Binder design against a streptococcal TetR/AcrR family regulator

The target was a TetR/AcrR family transcriptional regulator C-terminal domain-containing protein from Streptococcus.

Target sequence: MLFFSELNQIMKSHLSFYQIIAQKNAYAYLIKDFSRILEKGLGQHYLKNHSSFENRLKIRYMVNGIMGVYINWLARPENISENELIVILSEMLEHNLCILIDK

Starting minibinder: GREAYEEAIERAAIEVARRVRAAVAAKKAREGVTEESDAAEEFRVVQEVAEELKAETDPSNEPARRVYDLLIRLSKLFRRYYLDLKAASN

Structure prediction before any mutation:
Amino acid sequence: MLFFSELNQIMKSHLSFYQIIAQKNAYAYLIKDFSRILEKGLGQHYLKNHSSFENRLKIRYMVNGIMGVYINWLARPENISENELIVILSEMLEHNLCILIDK
Amino acid sequence: GREAYEEAIERAAIEVARRVRAAVAAKKAREGVTEESDAAEEFRVVQEVAEELKAETDPSNEPARRVYDLLIRLSKLFRRYYLDLKAASN
Repeated sequence: MLFFSELNQIMKSHLSFYQIIAQKNAYAYLIKDFSRILEKGLGQHYLKNHSSFENRLKIRYMVNGIMGVYINWLARPENISENELIVILSEMLEHNLCILIDK
Repeated sequence: GREAYEEAIERAAIEVARRVRAAVAAKKAREGVTEESDAAEEFRVVQEVAEELKAETDPSNEPARRVYDLLIRLSKLFRRYYLDLKAASN
């Protein structure tokens, strides 16, 4: 819950600016390093003794998929409020992490 | 216009990425480390690089400075989140 709430507060500080770049592929450059670093960290931490190709793909799917959904919403919110989105994405993140941790 | 704005954003992001990679590589060389760097440390390097670039950038270059401000705030958020996850799973 806290992560996406704080992420959204950061984006709201200059919302129109970040919406413009989210509507173009330029946003990929801004997020690329954060996704890569987070994938590495989660893999190092959660897969230390159980690193398999499948589990690494699950982490990549989770990180890039959830961030991609947020960026797409920022660019084109449709009729989804920020509070609804924060709840949905936070639940998806927690769910995917629970699956990785329990294994 | 908008294309020039987007180009300024892209250049700023690419420069951060380039400097982060150089800073990580230089640290590994000085310390003789062959293992991959810790994610929390890499987030901190992103923060430091963005802070340096912001300080070097003319205040009139608003798009670049906004990119650096974003990267500073994101690096702090991601690092905290990652460290909190590590702490909770221990």

All structures and outcomes here were predicted rather than measured, and may not reflect real binding.

The first variant was E6->G/L77->Y. Binder E6 had rested against target K24, and L77 against target F3, E6, L7 and I10. Carrying both mutations, the binder was predicted to attach less firmly. Y77 kept those neighbors and added a hydrogen bond to the F3 backbone, while G6 only grazed the target. Glycine may have loosened the first helix, or tyrosine may have been too bulky.

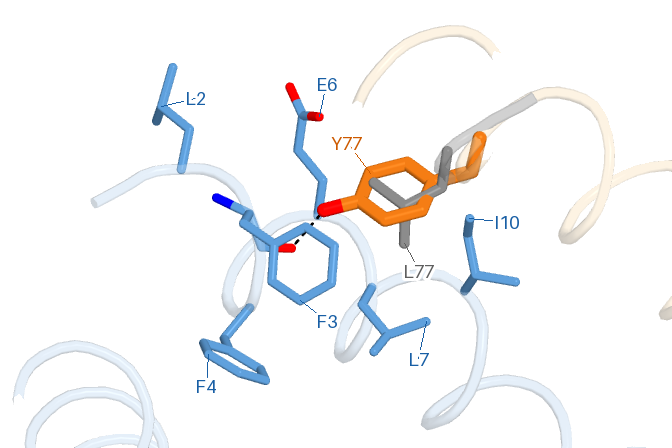
L77->Y beside target F3, E6, L7 and I10, with the old side chain gray, the new one orange and target residues blue. Throughout, dashed lines are the polar contacts of just the one model drawn; some don't hold up in repeat predictions, and the text doesn't count them.

In E6->I/A13->V, both mutations fell on the first helix, where E6 met target K24 and A13 met target L30. With them in place, the target was engaged worse in the model than by the incumbent, still the starting design. I6 shifted to target I20, and V13 added target Y29. Losing an acid near K24 could explain the result, as could placing two beta-branched residues in a helix.

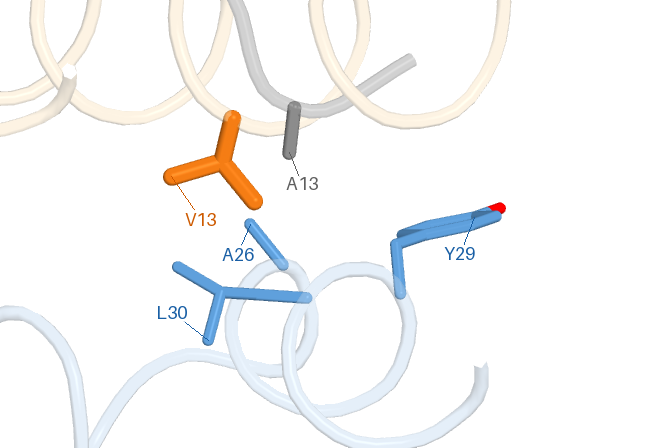
A13->V beside target A26, Y29 and L30.

F78->P replaced a third-helix ring that lay among target F3, F34, L38 and M67. The prediction was impaired binding. Proline retained only F34, and binder V46 and L71 lost their hold on that residue. The mutation probably both emptied a hydrophobic pocket and distorted the helix.

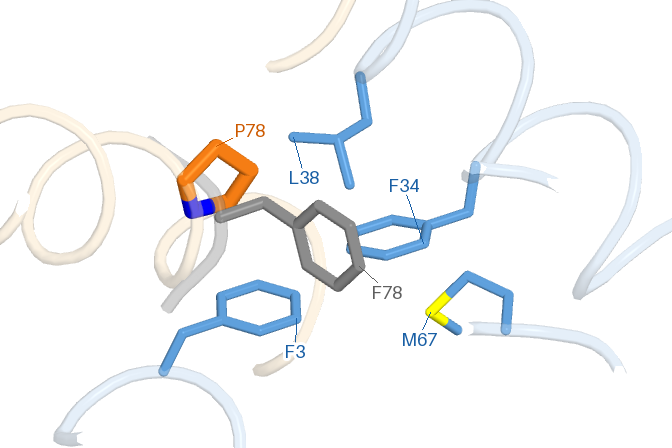
F78->P with target F3, F34, L38 and M67.

R2->E reversed the charge of a binder residue that only brushed target I20 and Q23. This variant was expected to attach about as firmly as the incumbent and was not kept. E2 made no lasting contact, suggesting that the position mattered little to the interface.

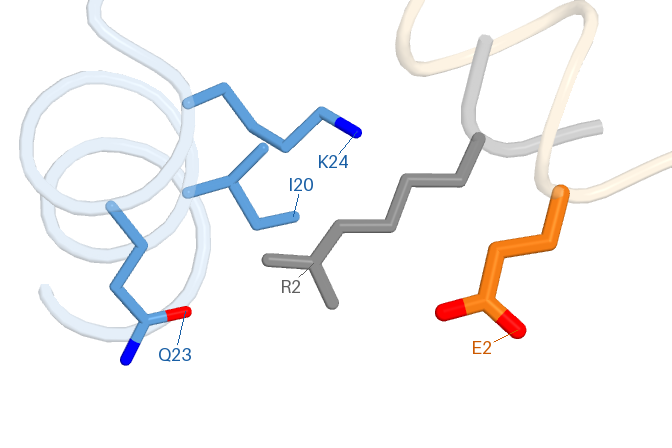
R2->E near target I20, Q23 and K24.

L77->R/F78->R changed neighboring binder residues that together covered target F3, E6, L7, I10, F34, L38 and M67. The modelled engagement was far worse than the incumbent's. The binder could not be placed reliably, so no new contacts could be read. Burying two positive charges against a largely nonpolar surface was the likely cost.

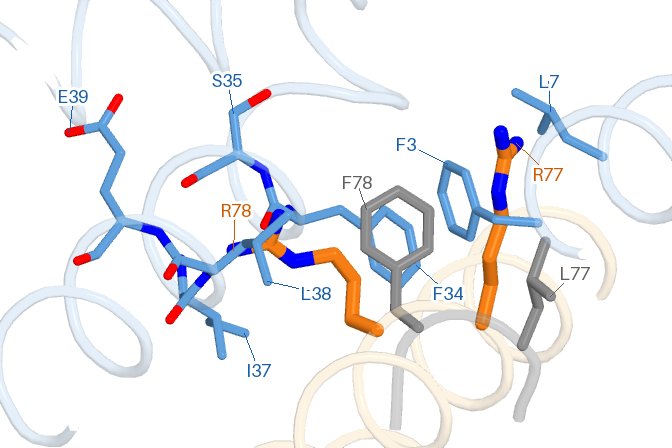
L77->R/F78->R laid onto the earlier design's pose, with target F3, L7, F34 and L38.

Y81->A shortened a third-helix side chain that touched target F3 and L93. The model returned improved binding, and this variant became the incumbent. A81 kept only F3, while on the first helix binder Y5 and I9 picked up target I20 and A17 picked up target Y29. The binder may have settled slightly differently; the local contacts alone did not explain the gain.

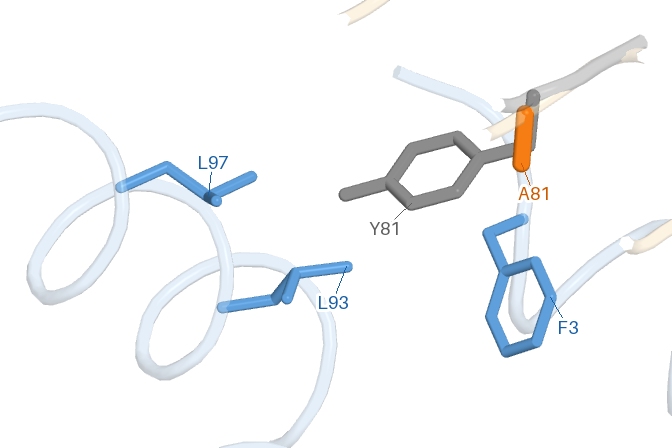
Y81->A with target F3, L93 and L97.

A26->E/K86->A paired binder A26, which had no stable target contact, with K86, which lay against target H45. Carrying these, the binder was predicted to attach far less firmly. E26 stayed clear of the target and A86 still touched H45, but binder R21 lost a hydrogen bond to the target Y29 backbone, and V67 left target L30. This variant could not separate the two mutations.

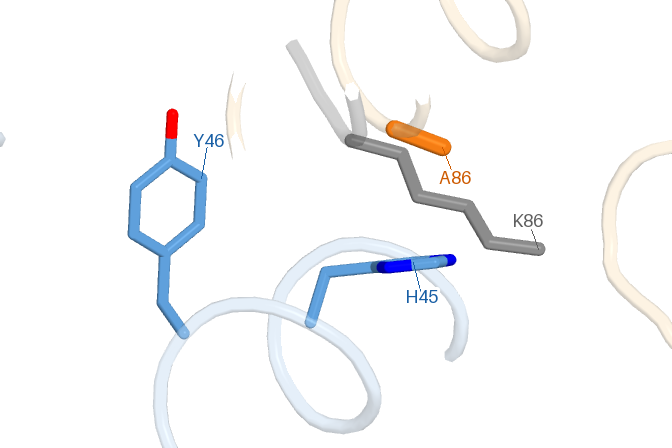
K86->A beside target H45 and Y46.

Next came A13->I/R66->F. Binder A13 sat against target I21 and L30, while R66 lay on target H14 and F17 and made a backbone hydrogen bond with Y18. The computed engagement fell below the incumbent's. I13 added target A26, and F66 packed against all three of arginine's partners without the hydrogen bond. As with valine earlier, a larger residue at 13 may have crowded the interface, though neither was tested alone.

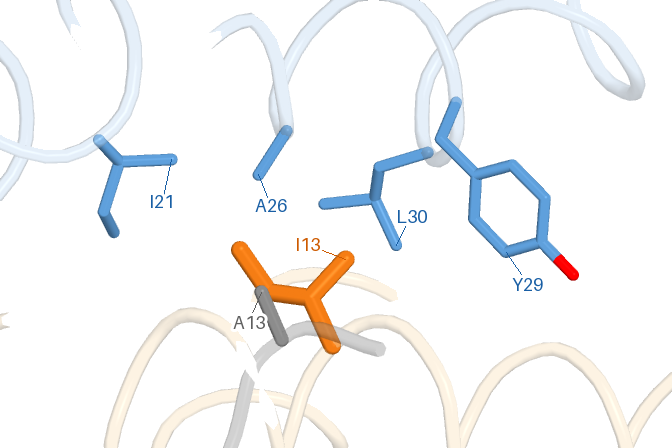
A13->I among target I21, A26, Y29 and L30.

K86->A was then made by itself, removing the lysine that lay along target H45. Predicted binding was greatly impaired. A86 still touched H45 and even formed a backbone hydrogen bond with it, but the first helix lost the I20 and Y29 contacts gained with Y81->A. Lysine's length or charge apparently mattered, for reasons the local contacts left unclear. This mutation was probably enough to account for the loss with A26->E/K86->A.

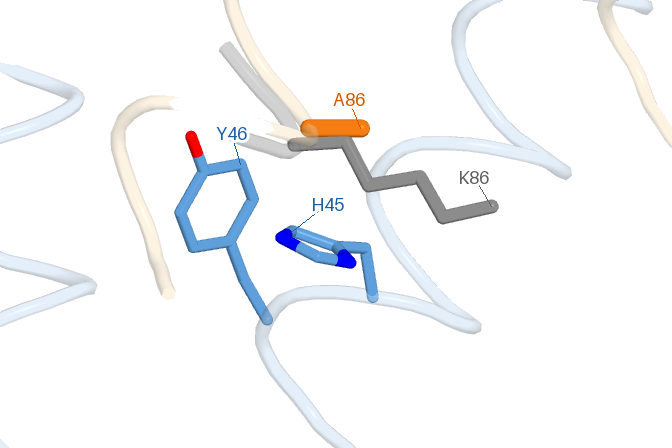
K86->A alone, with target H45 and Y46.

E6->V/A17->G returned to the first helix. In the incumbent, binder E6 touched target I20 and formed a salt bridge with K24, and A17 rested on target Y29. The variant was expected to attach much less firmly. Both new residues only skimmed the target, and binder R21 lost its bond to the Y29 backbone. The missing salt bridge and a helix-weakening glycine were both plausible causes.

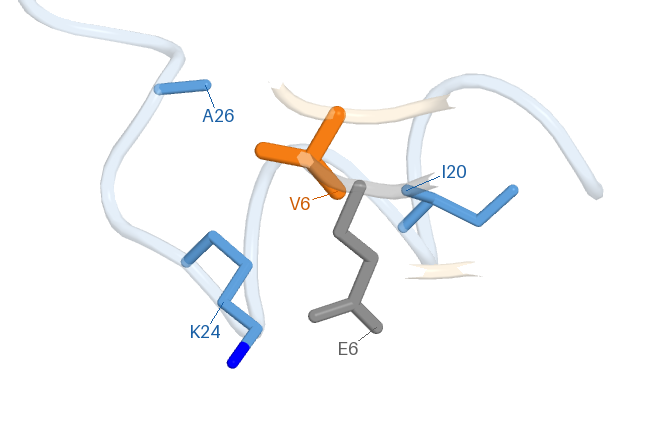
E6->V near target I20, K24 and A26, with the old binder laid onto the new pose.

T34->D/E42->W altered a binder loop residue that grazed target K40 and a second-helix glutamate that touched target I37 and formed salt bridges with R36 and K40. With both in place, the target was engaged far worse in the model. W42 packed against target D33, F34 and I37, while D34 remained marginal. The added packing, and a new bridge from binder E36 to target R36, probably could not replace the charge pairing of E42.

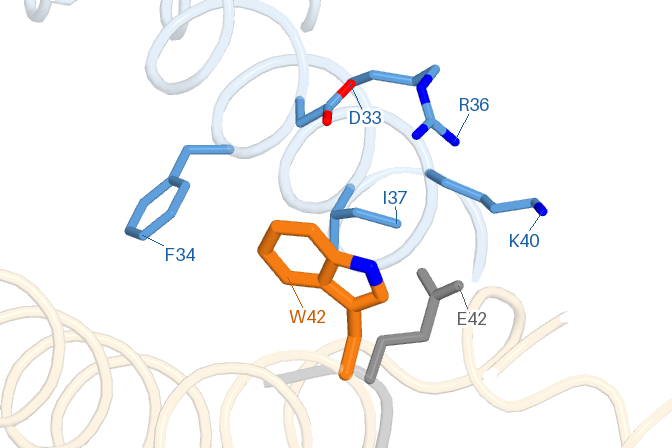
E42->W with target D33, F34, R36, I37 and K40.

V67->L/K86->A changed the binder valine that met target F17 and L30, along with the lysine on target H45. The model indicated severely impaired binding. A86 kept H45, whereas L67, although larger than valine, made only glancing contact with target F17, I21 and L30. Since K86->A alone had caused a large loss, the leucine's effect remained unknown.

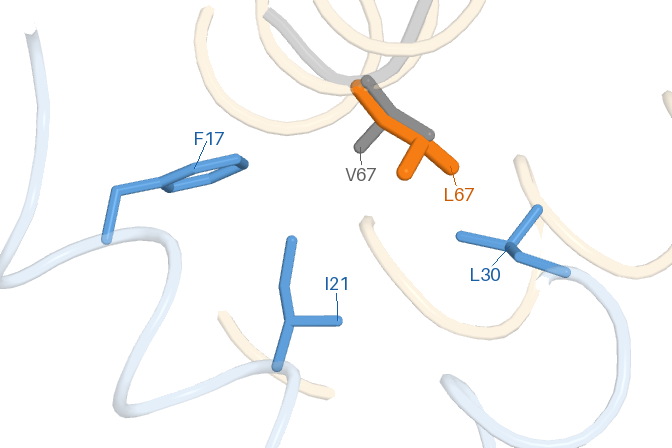
V67->L near target F17, I21 and L30.

A17->V enlarged the binder alanine that lay on target Y29. Carrying it, the binder was predicted to attach far less firmly. V17 hardly touched target Y29 or D33, binder Y5 and I9 left target I20, and R21 lost its hydrogen bond to the Y29 backbone. The branched side chain likely kept the first helix from seating closely.

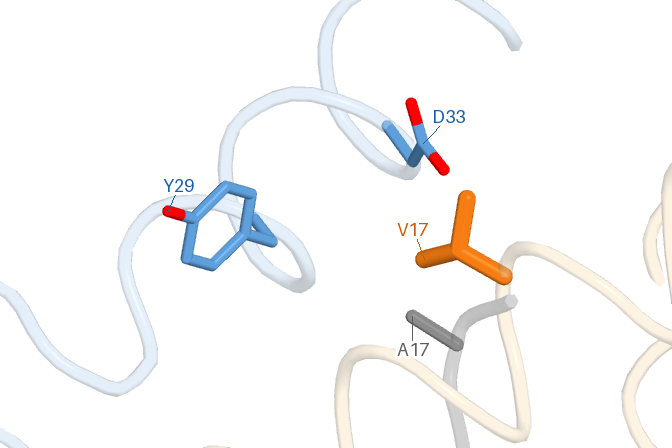
A17->V near target Y29 and D33, with the old binder laid onto the new pose.

A64->E/R73->N changed two third-helix positions. Binder A64 had no consistent contact, while R73 touched target I10 and hydrogen bonded to S13. The modelled engagement was better than the incumbent's, and both mutations were carried forward. E64 stayed off the target, and N73 kept I10 without the S13 bond. The contacts did not explain the gain. A more negative net charge might have helped, although R2->E had made little difference.

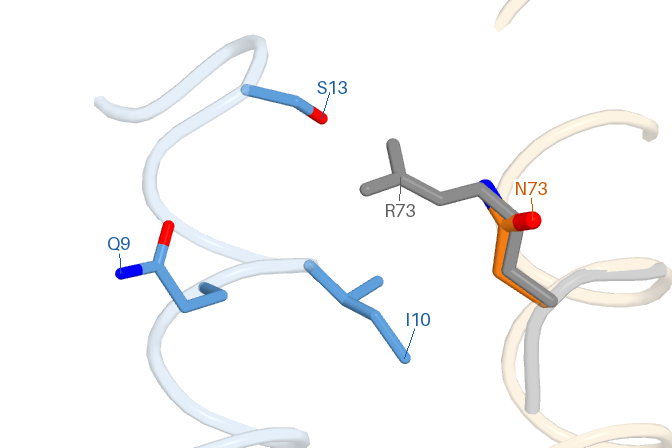
R73->N beside target Q9, I10 and S13.

F78->Y/A81->Y changed the binder ring among target F3, F34, L38 and M67, and the nearby alanine on target F3. Predicted binding improved, making this the incumbent. Y78 kept the same partners, and the restored Y81 reached target F3, L38 and L93. The two rings may have filled this patch more completely. Because removing Y81 had helped earlier, its value may have depended on its neighbors, or the gain may have come from Y78.

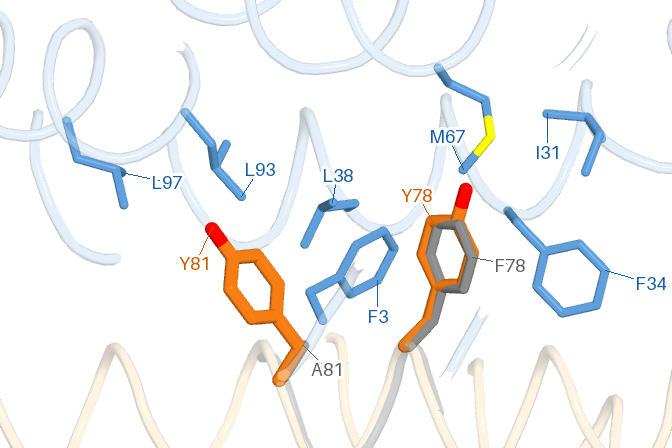
F78->Y/A81->Y with target F3, F34, L38, M67 and L93.

L77->V trimmed the binder leucine that covered target F3, E6, L7 and I10. The variant was expected to attach with about equal firmness, and the incumbent stayed. V77 gave up L7 but held the rest, suggesting that a smaller nonpolar side chain sufficed.

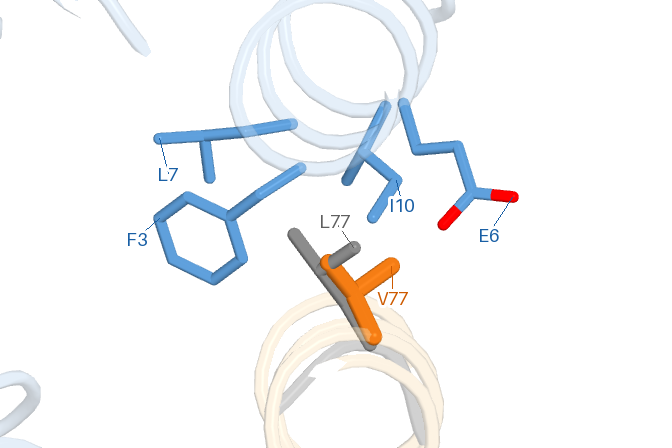
L77->V with target F3, E6, L7 and I10.

The best design was therefore the F78->Y/A81->Y variant. With position 81 back to tyrosine, it differed from the start by A64->E/R73->N/F78->Y. It had a confidently modelled interface and was predicted to bind far better than the starting design.

Final sequence: GREAYEEAIERAAIEVARRVRAAVAAKKAREGVTEESDAAEEFRVVQEVAEELKAETDPSNEPERRVYDLLINLSKLYRRYYLDLKAASN

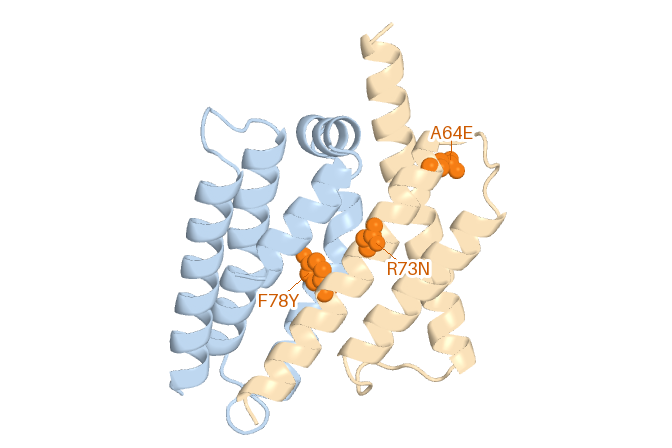
The final complex, with the target pale blue, the binder pale orange and the side chains that differ from the start as orange spheres.

Overall, the predictions favored a nonpolar core ringed by charged residues. Binder F43, V46, L71, L74 and Y78 covered target F34, while I9, V67 and L70 covered the surface around target F17, Y18, I21 and L30. Position 78 did best with an aromatic ring, 77 accepted leucine or valine, and 81 took alanine or tyrosine depending on context. Along the first helix, the predictions favored alanine at 17 and, less certainly, at 13.

At the rim, they favored binder K86 against target H45 and, on evidence from paired mutations only, E42 facing target R36 and K40 and E6 facing target K24. Proline at 78, paired arginines at 77 and 78, valine at 17 and alanine at 86 were all predicted to weaken binding, and glycine in the first helix appeared only in variants that fared worse.